# Side-chain swaps in a minibinder against a phage gp6-like connector protein

A phenylalanine stands out at one end of a helical binding site on the target, a phage gp6-like head-tail connector protein. A 93-residue minibinder meets this site with its second and third helices and neighbouring loops. All structures and outcomes here come from computer prediction, and none has been measured.

Target sequence: MGEEDLVTILEETKRYLNIENEDTDFDLELTDAIENSLMTATQLTEDPALPQSASDDYPTTVLGRMLRQYVNYSVKLAFDPPATSFTIEAIKQLRSEIEWRLTIQRN

Starting binder: QKLSKKEQISEILERIKETGKKFVGKVKDIADLATKFGEVFEKKNYEPSKEEQKQFFEELRELQRESLENGEDDLEIIAEKILKIFSKVLKKN

The two are predicted to dock like this:
Amino acid sequence: MGEEDLVTILEETKRYLNIENEDTDFDLELTDAIENSLMTATQLTEDPALPQSASDDYPTTVLGRMLRQYVNYSVKLAFDPPATSFTIEAIKQLRSEIEWRLTIQRN
Amino acid sequence: QKLSKKEQISEILERIKETGKKFVGKVKDIADLATKFGEVFEKKNYEPSKEEQKQFFEELRELQRESLENGEDDLEIIAEKILKIFSKVLKKN
């Protein structure tokens, strides 16, 4: 029962991109993109307690929800961007709002 | 032609409403919904102006701020708000 509720950052990112967990063809590329995004989020928040690995889980806090959206948008833009400039810009705008909120998480 | 432009906007808004109904249970967040709705512009050969895009993005960021602050993930409510954003911006121009 509890095993069905465990979702790694990699698994969540694959869900967001519509990639089945059994499809591991992109796992290395996704892991690299995820961990680059996590490093940037750590720099923005100055919070070394944030997850650093795609094999970690997101925190269940508001900060964890912001981090999940940030990573999903960043990986989406890097790995599987939308076809039009309008939709690319929409995602960038939504990510920028999260970046600002991550920055104000600093003390 | 003014009537032709009104008909184009009406078709876009109708398609956005249908897209919202079709995808509400299948999309994952605001960005995914906005992407699905934005694709309607391409299918209908509608190029939003620079001012229309600015207004869309301002409204989208505001919606995201509210969702993050309130913890609201009811995608049906979010889809309705996005439809109102598109209607507001397209009718204004």

Each step modifies the template, meaning the best design so far.

## Step 1: D29N, F56I and F57Y

Binder loop residue Asp29 hydrogen-bonds to target Tyr16 and Tyr73. In helix 3, Phe56 touches target Phe86, while Phe57 lies across target Phe86, Glu89, Ala90 and Gln93. Predicted affinity is essentially unchanged, and the template stays. Asn29 exchanges both tyrosine bonds for contact with target Gln69, Ile56 still reaches Phe86, and Tyr57 adds a bond to that residue's backbone. Gains and losses may cancel.

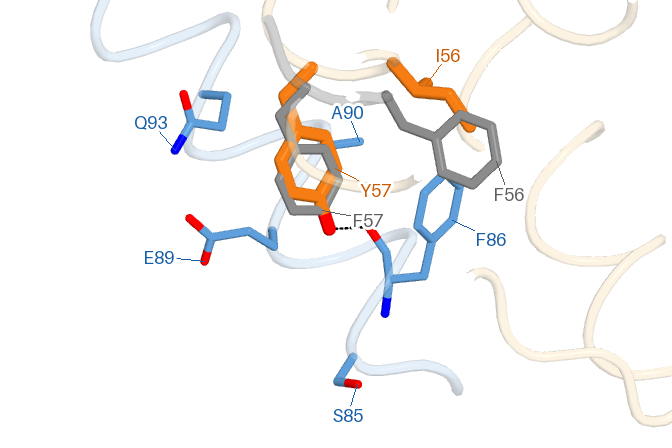
F57Y and F56I beside target Phe86, Glu89, Ala90 and Gln93, with old side chains gray, new ones orange and target residues blue. In every panel, a dashed line is a polar contact in that particular model; the text goes by what most predictions agree on, which may be fewer bonds.

## Step 2: D29N, A31M and P48K

Besides Asp29, these swaps replace Ala31 in helix 2, which touches target Tyr73, and loop residue Pro48, which touches target Phe86. The variant is predicted to bind far more weakly and is dropped. It cannot be placed reliably on the target, so contacts cannot identify the cause.

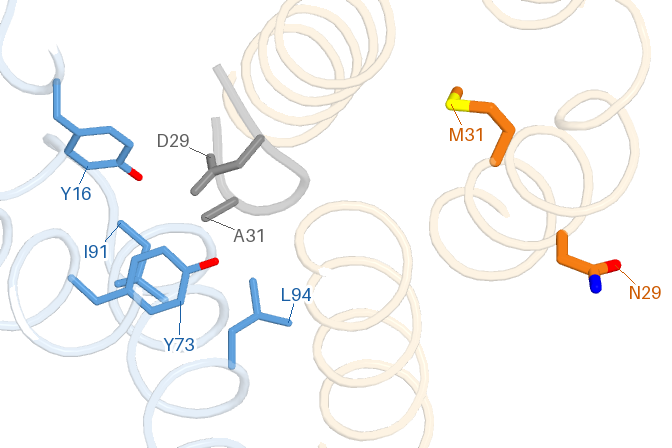
A31M and D29N laid onto the earlier design's pose, near target Tyr16, Tyr73, Ile91 and Leu94.

## Step 3: D29V and R61K

Asp29 holds the two target tyrosines, and Arg61 in helix 3 hydrogen-bonds to target Gln93. Together the swaps are expected to reduce affinity, so neither is kept. Lys61 preserves its bond, but Val29 finds no stable partner and binder Lys28 loses its bond to target Asn18. The loop is the likelier source of the loss, since valine's side chain cannot form hydrogen bonds.

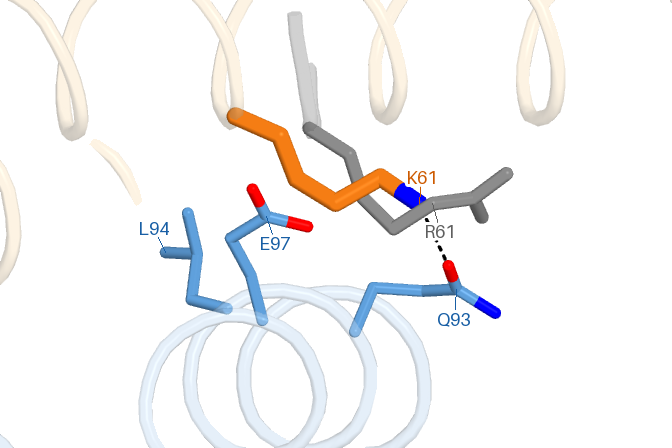
R61K beside target Gln93, Leu94 and Glu97.

## Step 4: F41Y and R61Y

Phe41 in helix 2 rests against target Phe86, and Arg61 bonds to target Gln93. Much weaker binding is predicted, and the template stands. No dependable arrangement of the complex emerges, leaving each tyrosine's part uncertain.

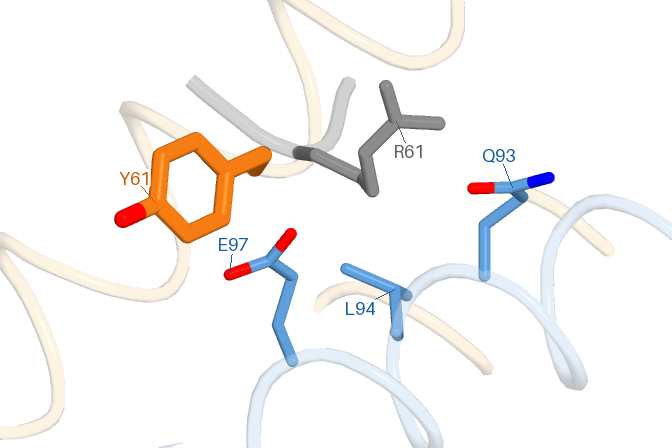
R61Y with target Gln93, Leu94 and Glu97.

## Step 5: R61Y

Arg61, the partner of target Gln93, now changes alone. The design is predicted to bind more weakly and is set aside. Tyr61 keeps the bond and also touches target Leu94 and Glu97, but binder Asp29 lets go of target Tyr16. The rigid ring may shift how the binder sits. The larger drop in step 4 suggests that F41Y adds a cost there.

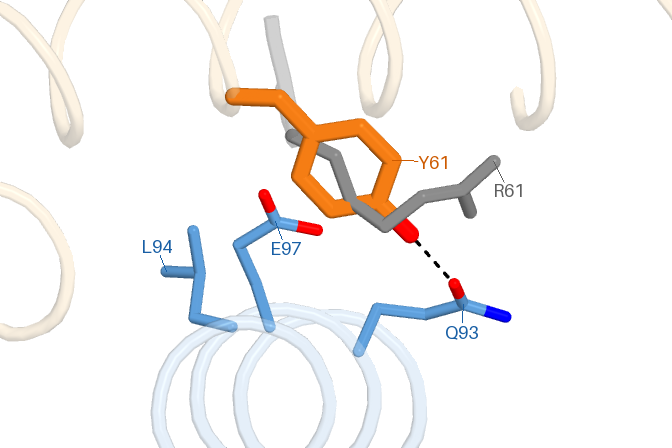
R61Y near target Gln93, Leu94 and Glu97.

## Step 6: G38H, E42Q and K54Q

In helix 2, Gly38 only grazes target Phe86 and Thr87, and Glu42 touches target Thr84. Lys54 in helix 3 has no regular partner. This combination is expected to enhance affinity and becomes the template.

His38 now lies against target Phe86 as binder Phe41 loses that contact, and binder Thr35 gains a hydrogen bond to target Thr87. Neither glutamine makes lasting contact. The histidine ring plausibly fills space that glycine leaves empty, although no swap is tested separately.

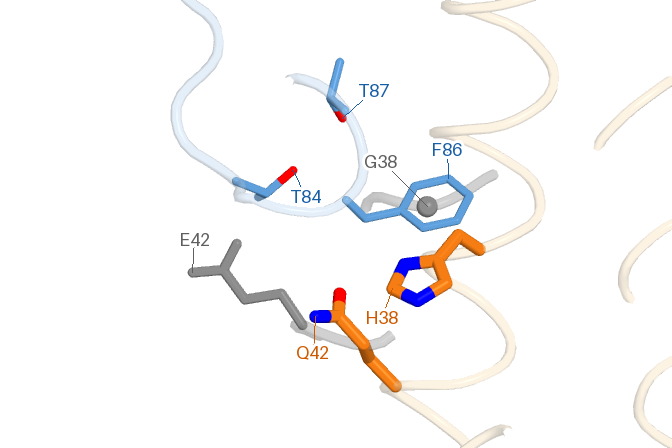
G38H and E42Q beside target Thr84, Phe86 and Thr87.

## Step 7: R61A

Arg61 bonds to target Gln93 and also leans on Glu97. Predicted affinity holds about level, and the swap is not adopted. Ala61 touches only Glu97, while binder Asp29 gains a bond to target Gln69. The arginine's bond appears dispensable.

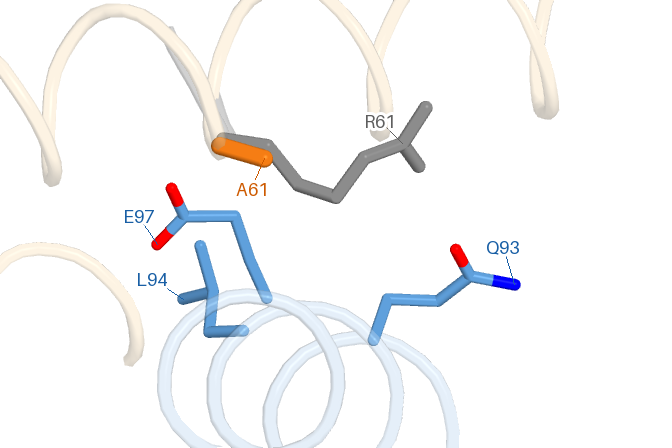
R61A beside target Gln93, Leu94 and Glu97.

## Step 8: Q64Y and L68R

In helix 3, Gln64 bonds to target Tyr73 and the Leu94 backbone. Leu68 nestles against target Arg65, Met66 and Ile98. The pair is expected to reduce affinity and is discarded. Tyr64 trades those bonds for one to target Gln69, while Arg68 loses leucine's contacts and approaches target Arg101. Lost hydrophobic packing and repulsion between positive charges are plausible causes, though either swap could contribute.

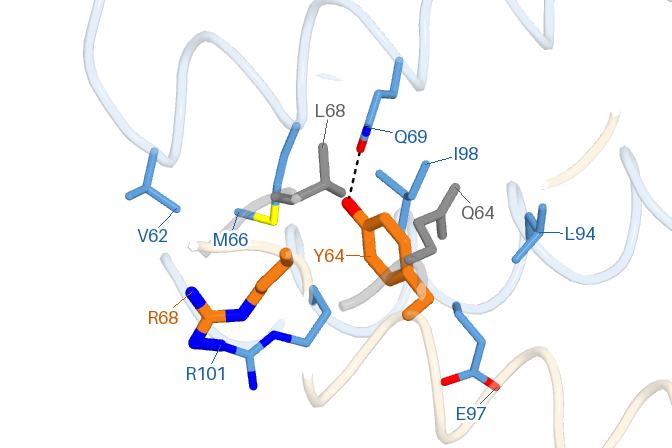
Q64Y and L68R among target Met66, Gln69, Leu94, Ile98 and Arg101.

## Step 9: F23L, F57Y and E69D

Phe23 in helix 1 has no consistent target contact. Phe57 covers the patch beside target Phe86, and Glu69 in helix 3 forms a salt bridge with target Arg101. Binding is predicted to remain similar, so the template is retained. Leu23 stays unengaged, Tyr57 covers the same patch and Asp69 keeps the bridge. Conserving the ring and the charge probably explains the tolerance.

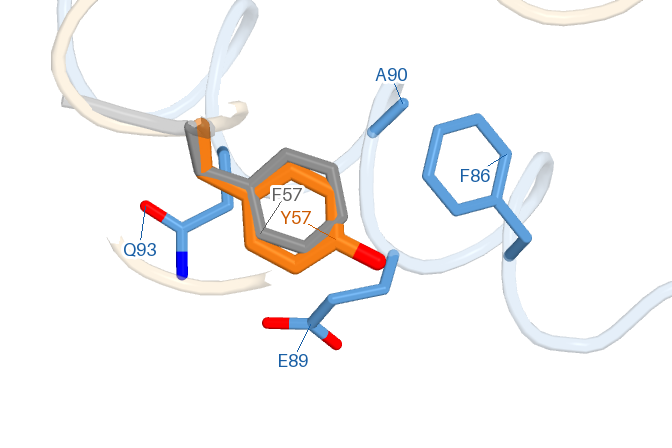
F57Y beside target Phe86, Glu89, Ala90 and Gln93.

## Step 10: F56I

Phe56 sits against target Phe86. With isoleucine here, the design is predicted to bind more tightly and becomes the template. Ile56 itself makes no persistent contact, but binder Gln53 now meets target Phe86, Gln54 bonds to target Gln93, and Asp29 bonds to target Tyr73. The smaller side chain may let its neighbours settle onto the target, a benefit perhaps masked in step 1.

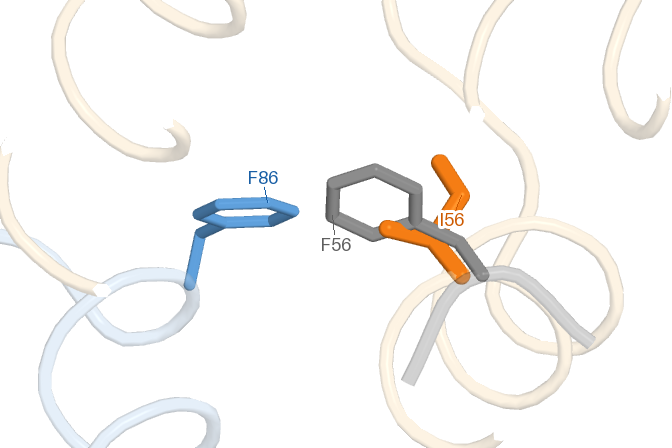
F56I beside target Phe86.

## Step 11: F86D

The binder's own Phe86, in helix 4, just brushes the target's Phe86. This swap is expected to reduce affinity sharply and is rejected. Asp86 has no stable partner on the target. Despite some new contacts elsewhere, binder Lys28 and Asp29 lose interactions with target Tyr16, and Thr35 loses its bond to target Thr87. Replacing a hydrophobic ring with a charge may disturb the packing of the binder's helices.

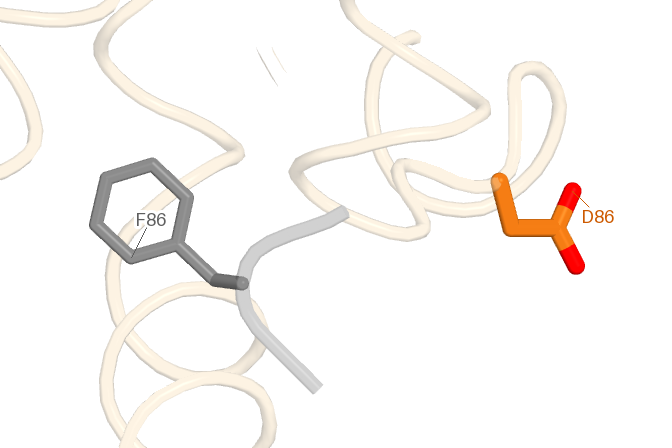
F86D with the old binder laid onto the new pose and no target residue close enough to draw.

## Step 12: R15K

Binder Arg15 in helix 1 makes no sustained target contact. Little change in affinity is predicted, and the template stays. Lys15 is equally unengaged and keeps the charge, which probably makes the swap easy to accommodate.

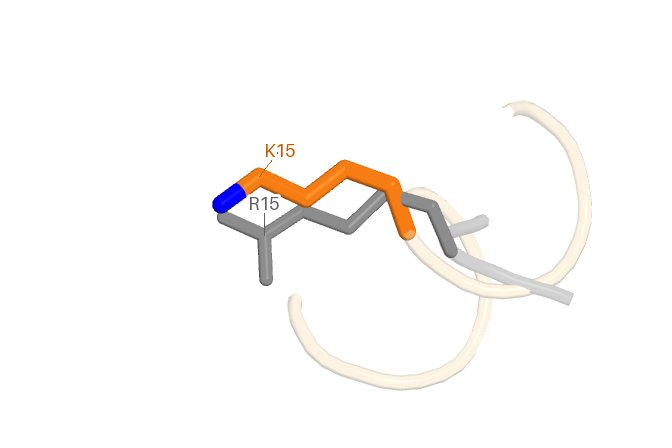
R15K, with no target residue near enough to show.

## Step 13: A31G

Ala31 lightly touches target Tyr73, Ile91 and Leu94. The variant is predicted to bind more weakly, so alanine remains. Gly31 no longer reaches Ile91, binder Asp29 loses its Tyr73 bond, and binder Ile30 leaves Leu94. Those last two losses also occur in step 12 without penalty, so the missing methyl group or glycine's poor support for helices is a likelier explanation.

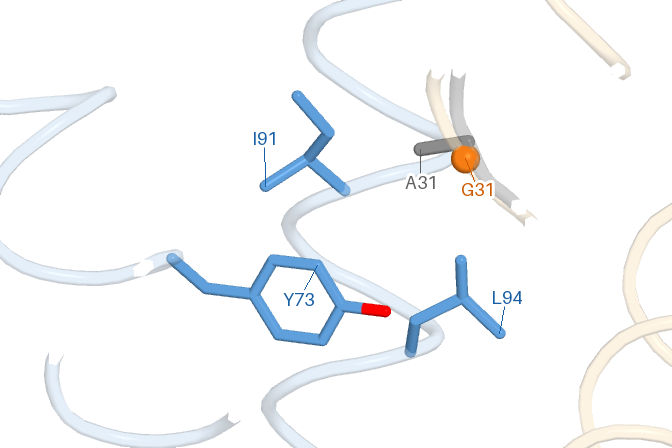
A31G beside target Tyr73, Ile91 and Leu94.

## Step 14: D29N

In this template, Asp29 hydrogen-bonds to target Tyr16, Gln69 and Tyr73. The swap is expected to reduce affinity and is not kept. Of those bonds, Asn29 retains only the one to Tyr16. A carboxylate accepts hydrogen bonds through both oxygens, so it probably suits this cluster of donors better than an amide does. In step 1, F56I may have offset this cost.

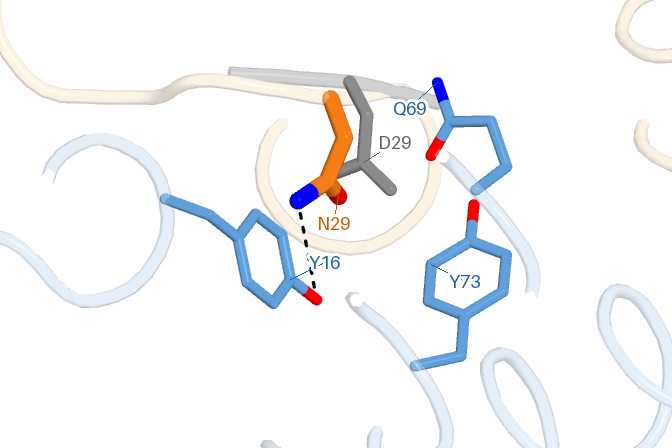
D29N beside target Tyr16, Gln69 and Tyr73.

## Step 15: P48M and R61A

Pro48 now lacks a regular target contact, while Arg61 bonds to target Gln93 and forms a salt bridge with Glu97. The design is predicted to bind more tightly, and both swaps enter the template. Met48 skims target Phe86, Ala61 touches Glu97, and binder Gln64 replaces Asp29 in bonding to target Tyr73. The neutral result for R61A in step 7 points toward methionine, but that template differs, and such light contact explains little.

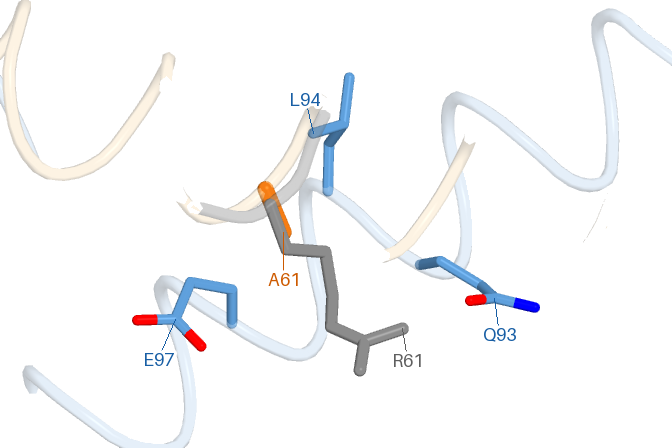
R61A near target Gln93, Leu94 and Glu97.

## Step 16: K17Q, T35I and F57Y

Lys17 in helix 1 has no steady partner, Thr35 in helix 2 bonds to target Thr87, and Phe57 lies against target Phe86 and its neighbours. The swaps are expected to reduce affinity greatly, and none is carried forward. Gln17 stays unengaged, and Tyr57 adds a bond to the Phe86 backbone. Ile35 touches target Pro82 and Thr87 but lacks threonine's bonding hydroxyl. Because F57Y appears in two neutral variants, T35I is the leading suspect, though it is not isolated.

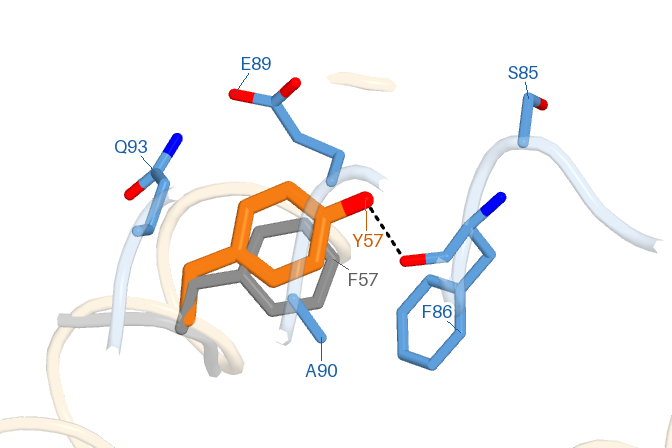
F57Y beside target Ser85, Phe86, Glu89, Ala90 and Gln93.

## The final design: G38H, E42Q, P48M, K54Q, F56I and R61A

The best design comes from step 15 and is predicted to bind far more tightly than the starting binder, with a confidently modelled interface.

Final binder: QKLSKKEQISEILERIKETGKKFVGKVKDIADLATKFHEVFQKKNYEMSKEEQQQIFEELAELQRESLENGEDDLEIIAEKILKIFSKVLKKN

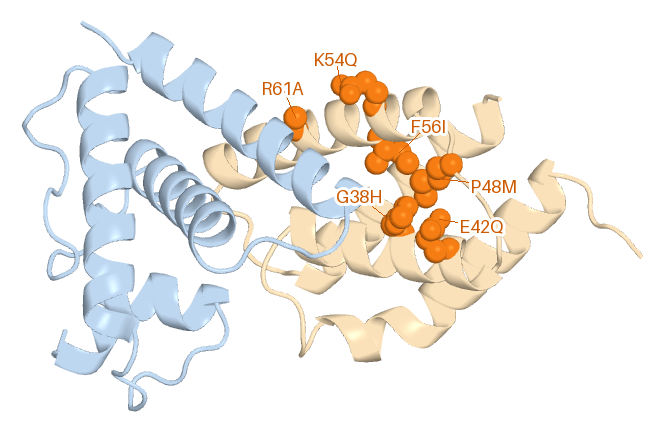
The whole final complex, with the target pale blue, the binder pale orange and side chains that differ from the start as orange spheres.

## What this target wants from a binder

Around target Phe86, the predictions favor an aromatic ring at binder position 57 and isoleucine over phenylalanine at 56. His38 and Met48 also border that residue, though each is supported only as part of a combination. The favored polar contacts use aspartate at 29 for target Tyr16 and Gln69, and probably threonine at 35 for target Thr87 and glutamine at 64 for target Tyr73 and the Leu94 backbone. Further along helix 3, the models suggest a hydrophobic residue at 68 for target Met66 and Ile98, and an acidic one at 69 for target Arg101. Alanine suffices at 61.

Within the binder, the predictions argue against asparagine at 29, glycine at 31, tyrosine at 61 and aspartate in place of Phe86. With less certainty, they also disfavor valine at 29, isoleucine at 35, tyrosine at 41 and a positive charge at 68.